Client: The target is guanylate kinase from Bacillaceae, with this sequence: MYNIKGKEKLFIYTGPDGSGRKTIAKMVATTFDMETVLSYTTRPPRHYEQDGEDYYFISEENFKMMEAKDEFLESVEIDGFHYGIREEDVVKAFENHNLVYLTLNPEGTEKLKQMYGDRVMRFFIYADRDTVLERLKARNESDEDITRHMNHYHDTMLYKNNCEHSFENFDLPQASFQISEVIEKFLDRDIIVTDY

The starting design is an 85-residue minibinder: MSKELLKKAVREFAEIIKKSDGTPEEHFELQMEFMKEFKKKHGLNLDDMKLLAKILQIFLSKYLEQEREGKPDVDKVLKEVLKMI

Folding the sequences together gives this model.
């Protein structure tokens, strides 16, 4: 298991699918020069997703082979599909960056928080149910995918109070600004003696 | 980052938004892409990127506020934001 050390920090964006967490995470990463680690999944890509950009989309057989070799730092099953974070990818991300971010569901988020404790900061990004539904429809997701996301909405919202910070995404610029302020203060506390 | 370079960035971003009929999410992604390109072109460091992000996020928040009121005016937002620099 990779040991997060020194000035290394891991930021995890979680919350209901359709809340804007990936978009916010990318903007914040652009500001702070964060690297990401993509999950591997057996779920087929959605029409707007690309392999190597949103996920590594692999066969169920390949996923099981990677599990048998203990390649996943964390893995979960959601709606019959598997998702996993490869440990080697986390090692590579920290080789060139002190700050790494992930976008995970609550189960995966909690597993990594238990592993790494205070080196993990969790951002719960949410919007009300109707807003999430509207955003999923605007992306032209299939009725089946929309139903799957909405079936998880209530249970996902129960995780909100487990996260160090939660942000309702009324608009992307304001949510991104607020998260950036939290990260700045967090990083300044870690180096307060040096000031720079 | 000089004030002149920051004002240049805001003016360029305003032109991008002015030409866009996009959703708020699409405008936010345009900000992200603009910041990546502006960083490369001008060699921006982390402190520059933090400042650029803050001012452009303020720009989009003001623009979104105008959209909710049904009267979006990029040139008015630009004028207001330039005064903050």
């Amino acid at each position: 298991m990779y040991n997060i050390k020194g000035k290394e920090k891991l930021f995890i964006y979680t919350g209901p699918d359709g809340s804007g967490r990936k978009t916010i995470a990318k903007m914040v990463a652009t500001t702070f020069d964060m690297e990401t680690v993509l999950s591997y999944t057996t779920r087929p890509p959605r029409h707007y997703e690309q392999d190597g950009e949103d996920y590594y989309f692999i066969s169920e057989e390949n996923f099981k082979m990677m599990e048998a070799k203990d390649e996943f730092l964390e893995s979960v099953e959601i709606d019959g599909f598997h998702y996993g974070i490869r440990e080697e990818d986390v090692v590579k991300a920290f080789e060139n960056h002190n700050l790494v971010y992930l976008t995970l569901n609550p189960e995966g988020t909690e597993k990594l928080k238990q592993m790494y404790g205070d080196r993990v900061m969790r951002f719960f990004i949410y919007a009300d149910r109707d807003t999430v539904l509207e955003r999923l429809k605007a992306r032209n997701e299939s009725d089946e995918d929309i139903t799957r996301h909405m079936n998880h909405y209530h249970d996902t919202m129960l995780y909100k109070n487990n996260c160090e910070h939660s942000f309702e995404n009324f608009d992307l610029p304001q949510a991104s600004f607020q998260i950036s302020e939290v990260i700045e203060k967090f990083l300044d506390r870690d180096i307060i003696v040096t000031d720079y | 980052m000089s004030k002149e370079l920051l004002k240049k960035a805001v003016r360029e971003f305003a032109e991008i938004i002015k030409k866009s009929d996009g959703t708020p999410e699409e405008h936010f992604e345009l900000q992200m892409e603009f910041m990546k390109e502006f960083k490369k072109k001008h060699g921006l460091n982390l402190d520059d990127m933090k400042l650029l992000a803050k001012i452009l996020q303020i720009f989009l928040s003001k623009y979104l506020e105008q959209e909710r009121e049904g009267k979006p005016d990029v040139d008015k937002v630009l004028k207001e934001v330039l005064k903050m620099i």

Where does it sit?

Consultant: Its second and third helices lie against two largely helical stretches of the target, one around Met27 and Thr30, the other around Pro173 and Phe177. All the structures and binding outcomes here come from computation, not measurement.

Client: Does M49S in the binder weaken or strengthen binding?

Consultant: It weakens predicted binding greatly. Binder Met49, on helix 3, rests against target Thr30, whereas serine only grazes target Thr31 and is probably too short to replace that packing. Binder Lys39 gains a hydrogen bond to the target backbone, but Lys54 loses its salt bridge to target Glu184. The start remains our reference, the best design so far.

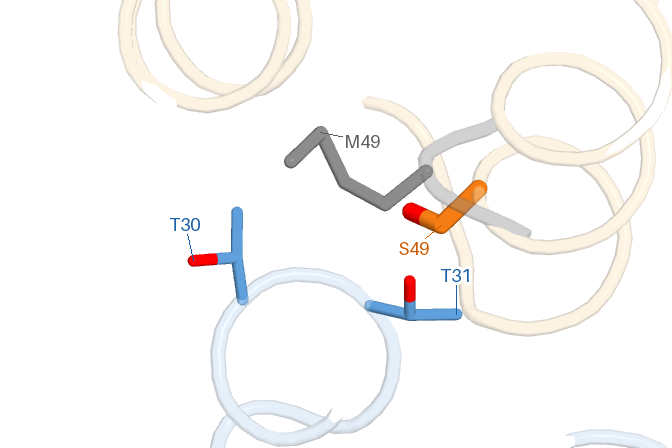
M49S beside target Thr30 and Thr31, with the old side chain gray, the new one orange and target residues blue. Only one of the repeated predictions is pictured each time, with dashes for its possible hydrogen bonds; only those that persist from model to model count as bonds in the text.

Client: Would the Q57F design be preferred over the reference?

Consultant: Yes, it is predicted to bind far better. Binder Gln57, on helix 3, touches target Pro173, Ser176 and Phe177. Phenylalanine gives up a hydrogen bond to that serine but keeps all three neighbours and reaches target Met27. This mostly nonpolar patch seems to suit a hydrophobic side chain. Q57F joins the reference.

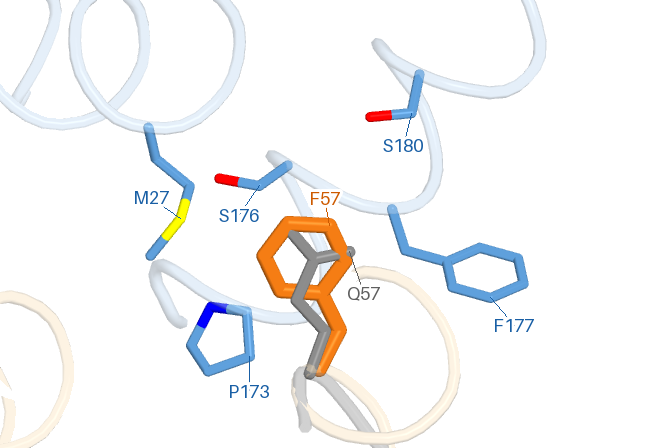
Q57F among target Met27, Pro173, Ser176 and Phe177.

Client: E29Y: keep or toss, binding-wise?

Consultant: Either, as modelled binding hardly moves. Binder Glu29, on helix 2, has no lasting target contact. Tyrosine leans on target Thr23 and hydrogen-bonds to it, yet this brings no clear benefit, so the reference keeps glutamate.

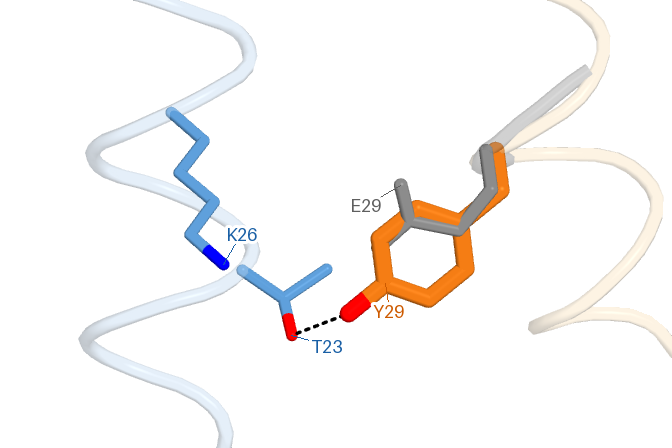
E29Y near target Thr23 and Lys26.

Client: Does K54R improve complementarity at the interface?

Consultant: No, predicted binding worsens. In the reference, binder Lys54 on helix 3 lies against target Phe177 and forms salt bridges with Glu181 and Glu184. Arginine retains all but the Glu181 bridge. The charge is the same, so its bulkier end may fit less well.

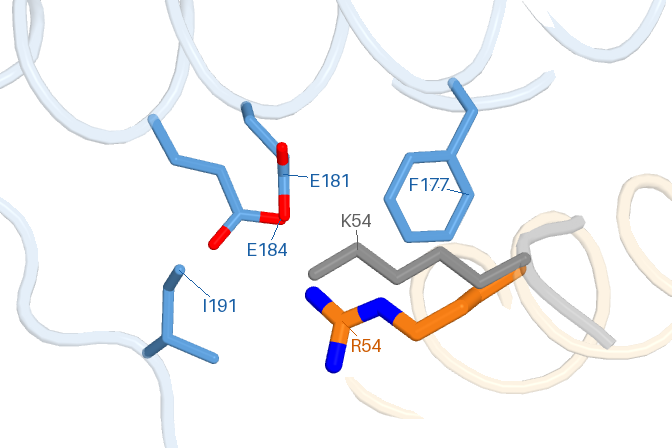
K54R with target Phe177, Glu181 and Glu184.

Client: Is the F57L design likely to gain or lose affinity?

Consultant: Likely neither; computed affinity holds. Leucine meets the same target residues as phenylalanine: Met27, Pro173, Ser176 and Phe177. That suggests the position needs hydrophobic bulk and the aromatic ring is optional. The reference keeps Phe57.

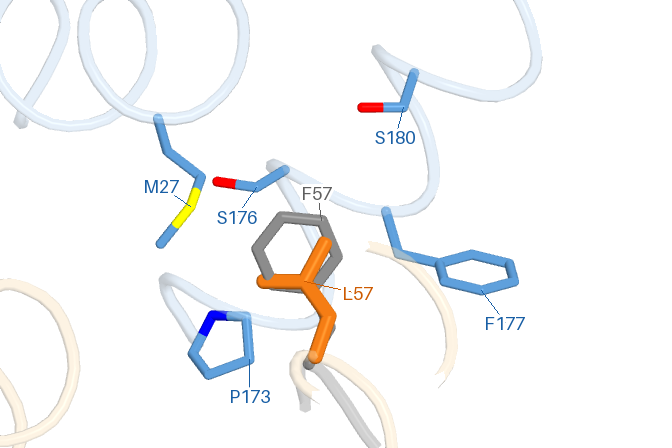
F57L among target Met27, Pro173, Ser176 and Phe177.

Client: Should K54Y be considered a gain-of-binding mutation?

Consultant: No, the prediction is a large loss. Tyrosine still touches target Phe177 and adds Pro173, but forms neither of lysine's salt bridges. Binder Phe28, Lys50 and Leu60 also lose contacts, so the large ring may disturb packing well beyond its own position.

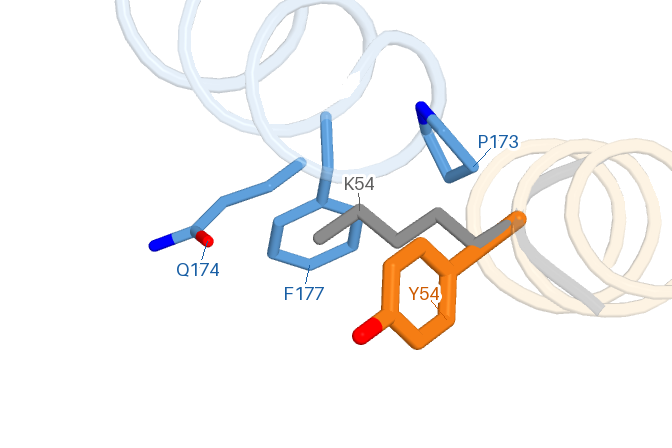
K54Y near target Pro173, Gln174 and Phe177, with the old binder laid onto the new pose.

Client: Does F28K weaken or strengthen binding?

Consultant: It sharply weakens modelled binding. Binder Phe28, on helix 2, spans both target stretches, touching Thr23, Met27, Leu172, Pro173 and Ser176. With lysine, the binder has no reliable placement, so new contacts cannot be described. Burying a charge in this largely nonpolar spot is plausibly costly.

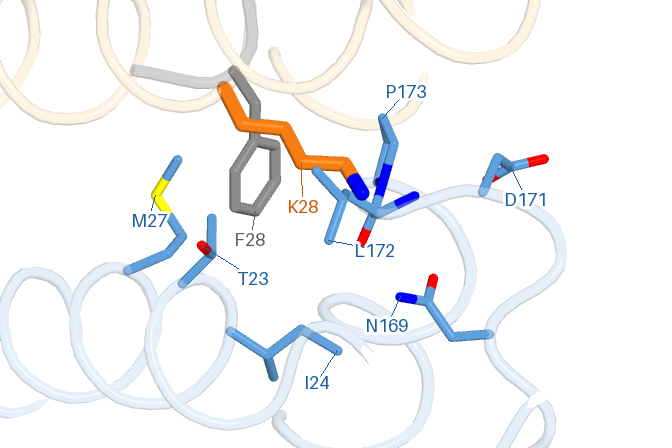
K28 of the F28K design laid onto the earlier pose, near target Thr23, Met27, Leu172 and Pro173.

Client: Would F28I be preferred over the reference?

Consultant: No, the reference is expected to bind far better. Isoleucine keeps most of the ring's partners but misses target Ser176. Binder Met32 and Met49 also come away from target Thr30, and binder Leu64 from target Asp171. Hydrophobicity alone seems insufficient here; shape and reach probably matter too.

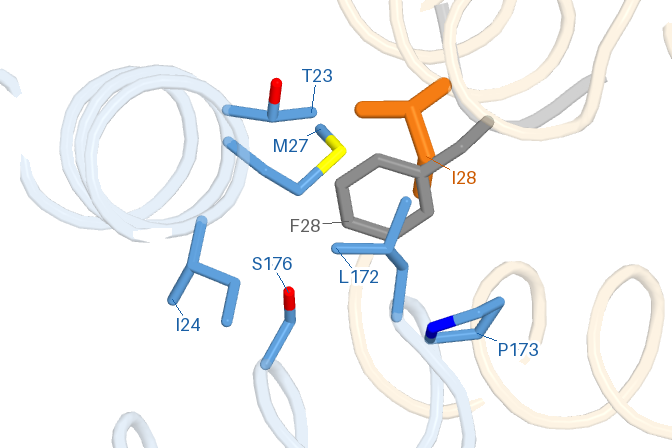
F28I among target Thr23, Met27, Leu172, Pro173 and Ser176.

Client: A53I: keep or toss?

Consultant: Toss; predicted binding is far worse. Binder Ala53, on helix 3, sets its methyl group against target Thr31. The isoleucine design yields no trustworthy bound arrangement, perhaps because the helices approach too closely for a larger, branched side chain.

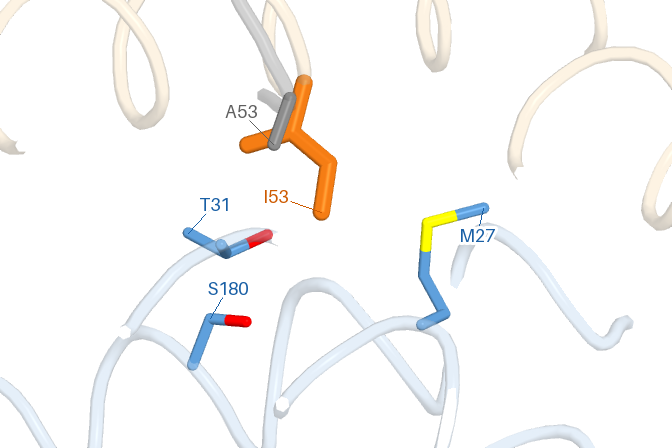
A53I beside target Met27, Thr31 and Ser180.

Client: Does M35Y improve the fit with the target?

Consultant: No, computed binding worsens greatly. Binder Met35, on helix 2, lies against target Thr30, while the tyrosine design cannot be positioned with confidence. A flexible methionine may settle where a rigid ring cannot.

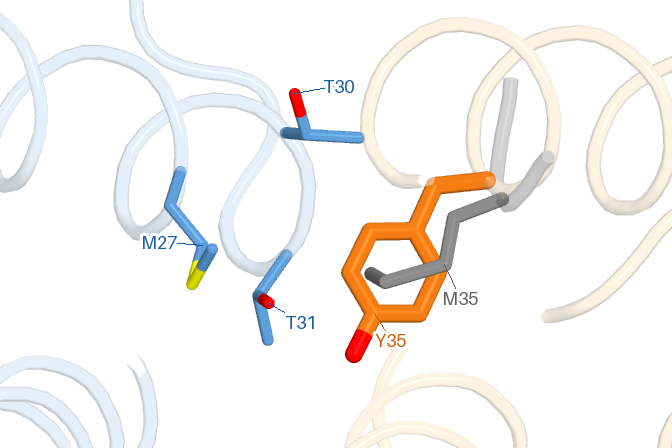
M35Y beside target Met27, Thr30 and Thr31.

Client: Assess whether L60W is likely to gain or lose affinity.

Consultant: It is predicted to lose affinity. Binder Leu60, on helix 3, touches target Pro173, and tryptophan finds no further partner. Although some contacts form elsewhere, binder Phe57 leaves target Met27 and binder Lys54 leaves target Phe177. The added bulk may unsettle that nearby packing.

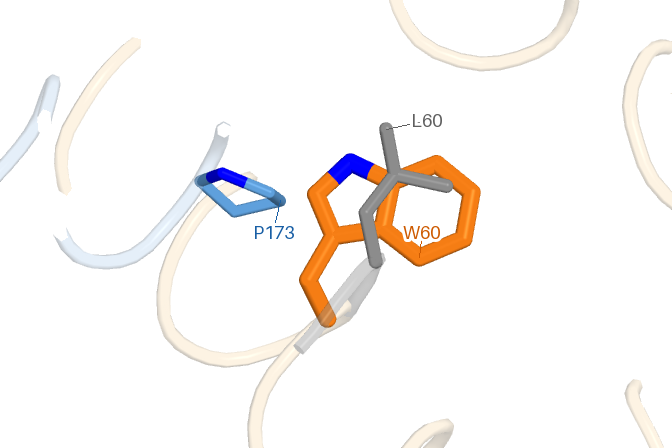
L60W against target Pro173.

Client: Does F28Y count as a gain-of-binding mutation?

Consultant: No, modelled binding falls steeply. Of phenylalanine's target partners, tyrosine keeps only Met27 and Leu172. The binder shifts, gaining salt bridges to target Lys26 and Asp33, but its Ala53 leaves target Thr31 and its Asp47 nears the like-charged target Glu184. The snug site apparently accommodates even an extra hydroxyl poorly.

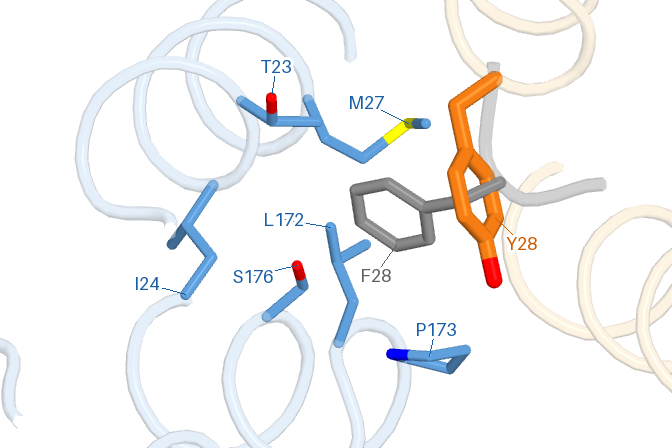
F28Y among target Thr23, Met27, Leu172, Pro173 and Ser176.

Client: Does K50I weaken or strengthen binding?

Consultant: It strengthens predicted binding. Binder Lys50, on helix 3, rests against target Phe32 and Glu184, with no salt bridge in the reference. Isoleucine keeps both contacts and adds Ile191 in a target loop. Binder Leu46 now touches target Arg189, and binder Asp47 forms a salt bridge with that arginine. A nonpolar side chain probably suits the hydrophobic neighbours and helps engage the loop. K50I joins Q57F in the reference.

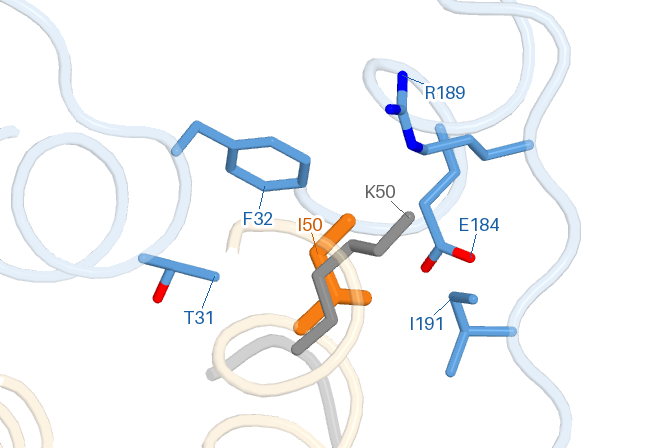
K50I with target Phe32, Glu184, Arg189 and Ile191.

Client: Would K54V be preferred over this reference?

Consultant: No; neither is predicted to bind better. Binder Lys54 here pairs with target Glu181 and Glu184 and hydrogen-bonds to the backbone of target Ile191. Valine gives these up, but stays against target Phe177 and, along with binder Ile50, reaches target Ile192. New packing may offset the lost polar contacts, so the salt bridges look dispensable, at least alongside Ile50. Lysine stays.

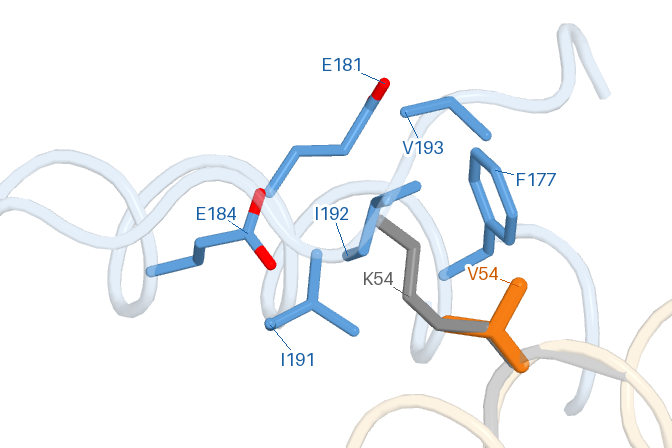
K54V with target Phe177, Glu181, Glu184, Ile191 and Ile192.

Client: K36M: keep or toss, for binding?

Consultant: Either; expected binding is about the same. Binder Lys36, on helix 2, leans on target Thr30, which methionine only brushes. That contact seems to contribute little, and the reference is unchanged.

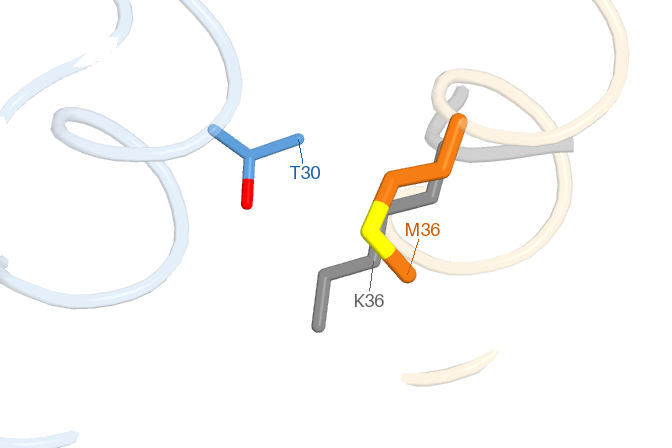
K36M beside target Thr30.

Client: Which design is best overall?

Consultant: The one carrying Q57F and K50I, with a confidently modelled interface and far better predicted binding than the start: MSKELLKKAVREFAEIIKKSDGTPEEHFELQMEFMKEFKKKHGLNLDDMILLAKILFIFLSKYLEQEREGKPDVDKVLKEVLKMI

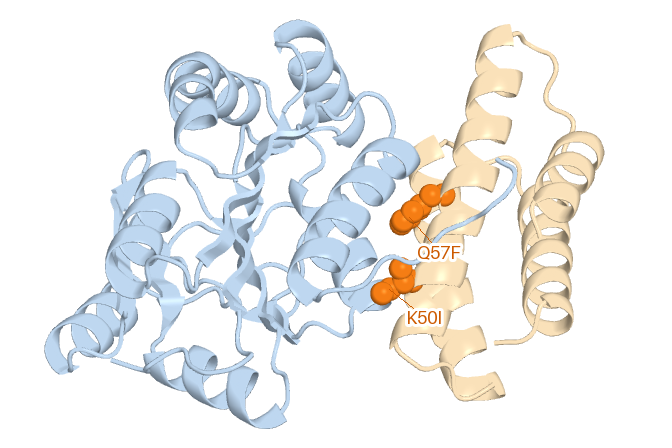
The whole final complex, with the target pale blue, the binder pale orange and the K50I and Q57F side chains as orange spheres.

Client: What does this target want from a binder?

Consultant: The predictions favor closely fitted hydrophobic side chains over target Met27, Pro173 and Phe177. On the binder, that means phenylalanine at 28 and phenylalanine or leucine at 57. They also favor isoleucine at 50, against target Phe32 and Ile191, methionines at 35 and 49 by target Thr30, and a small alanine at 53 facing target Thr31.

Binder position 54 accepts lysine or, with Ile50 present, valine, while 29 and 36 tolerate the mutations tried. The predictions argue against lysine, isoleucine or tyrosine at 28, shortening 49 to serine, and bulkier side chains at 35, 53, 54 and 60.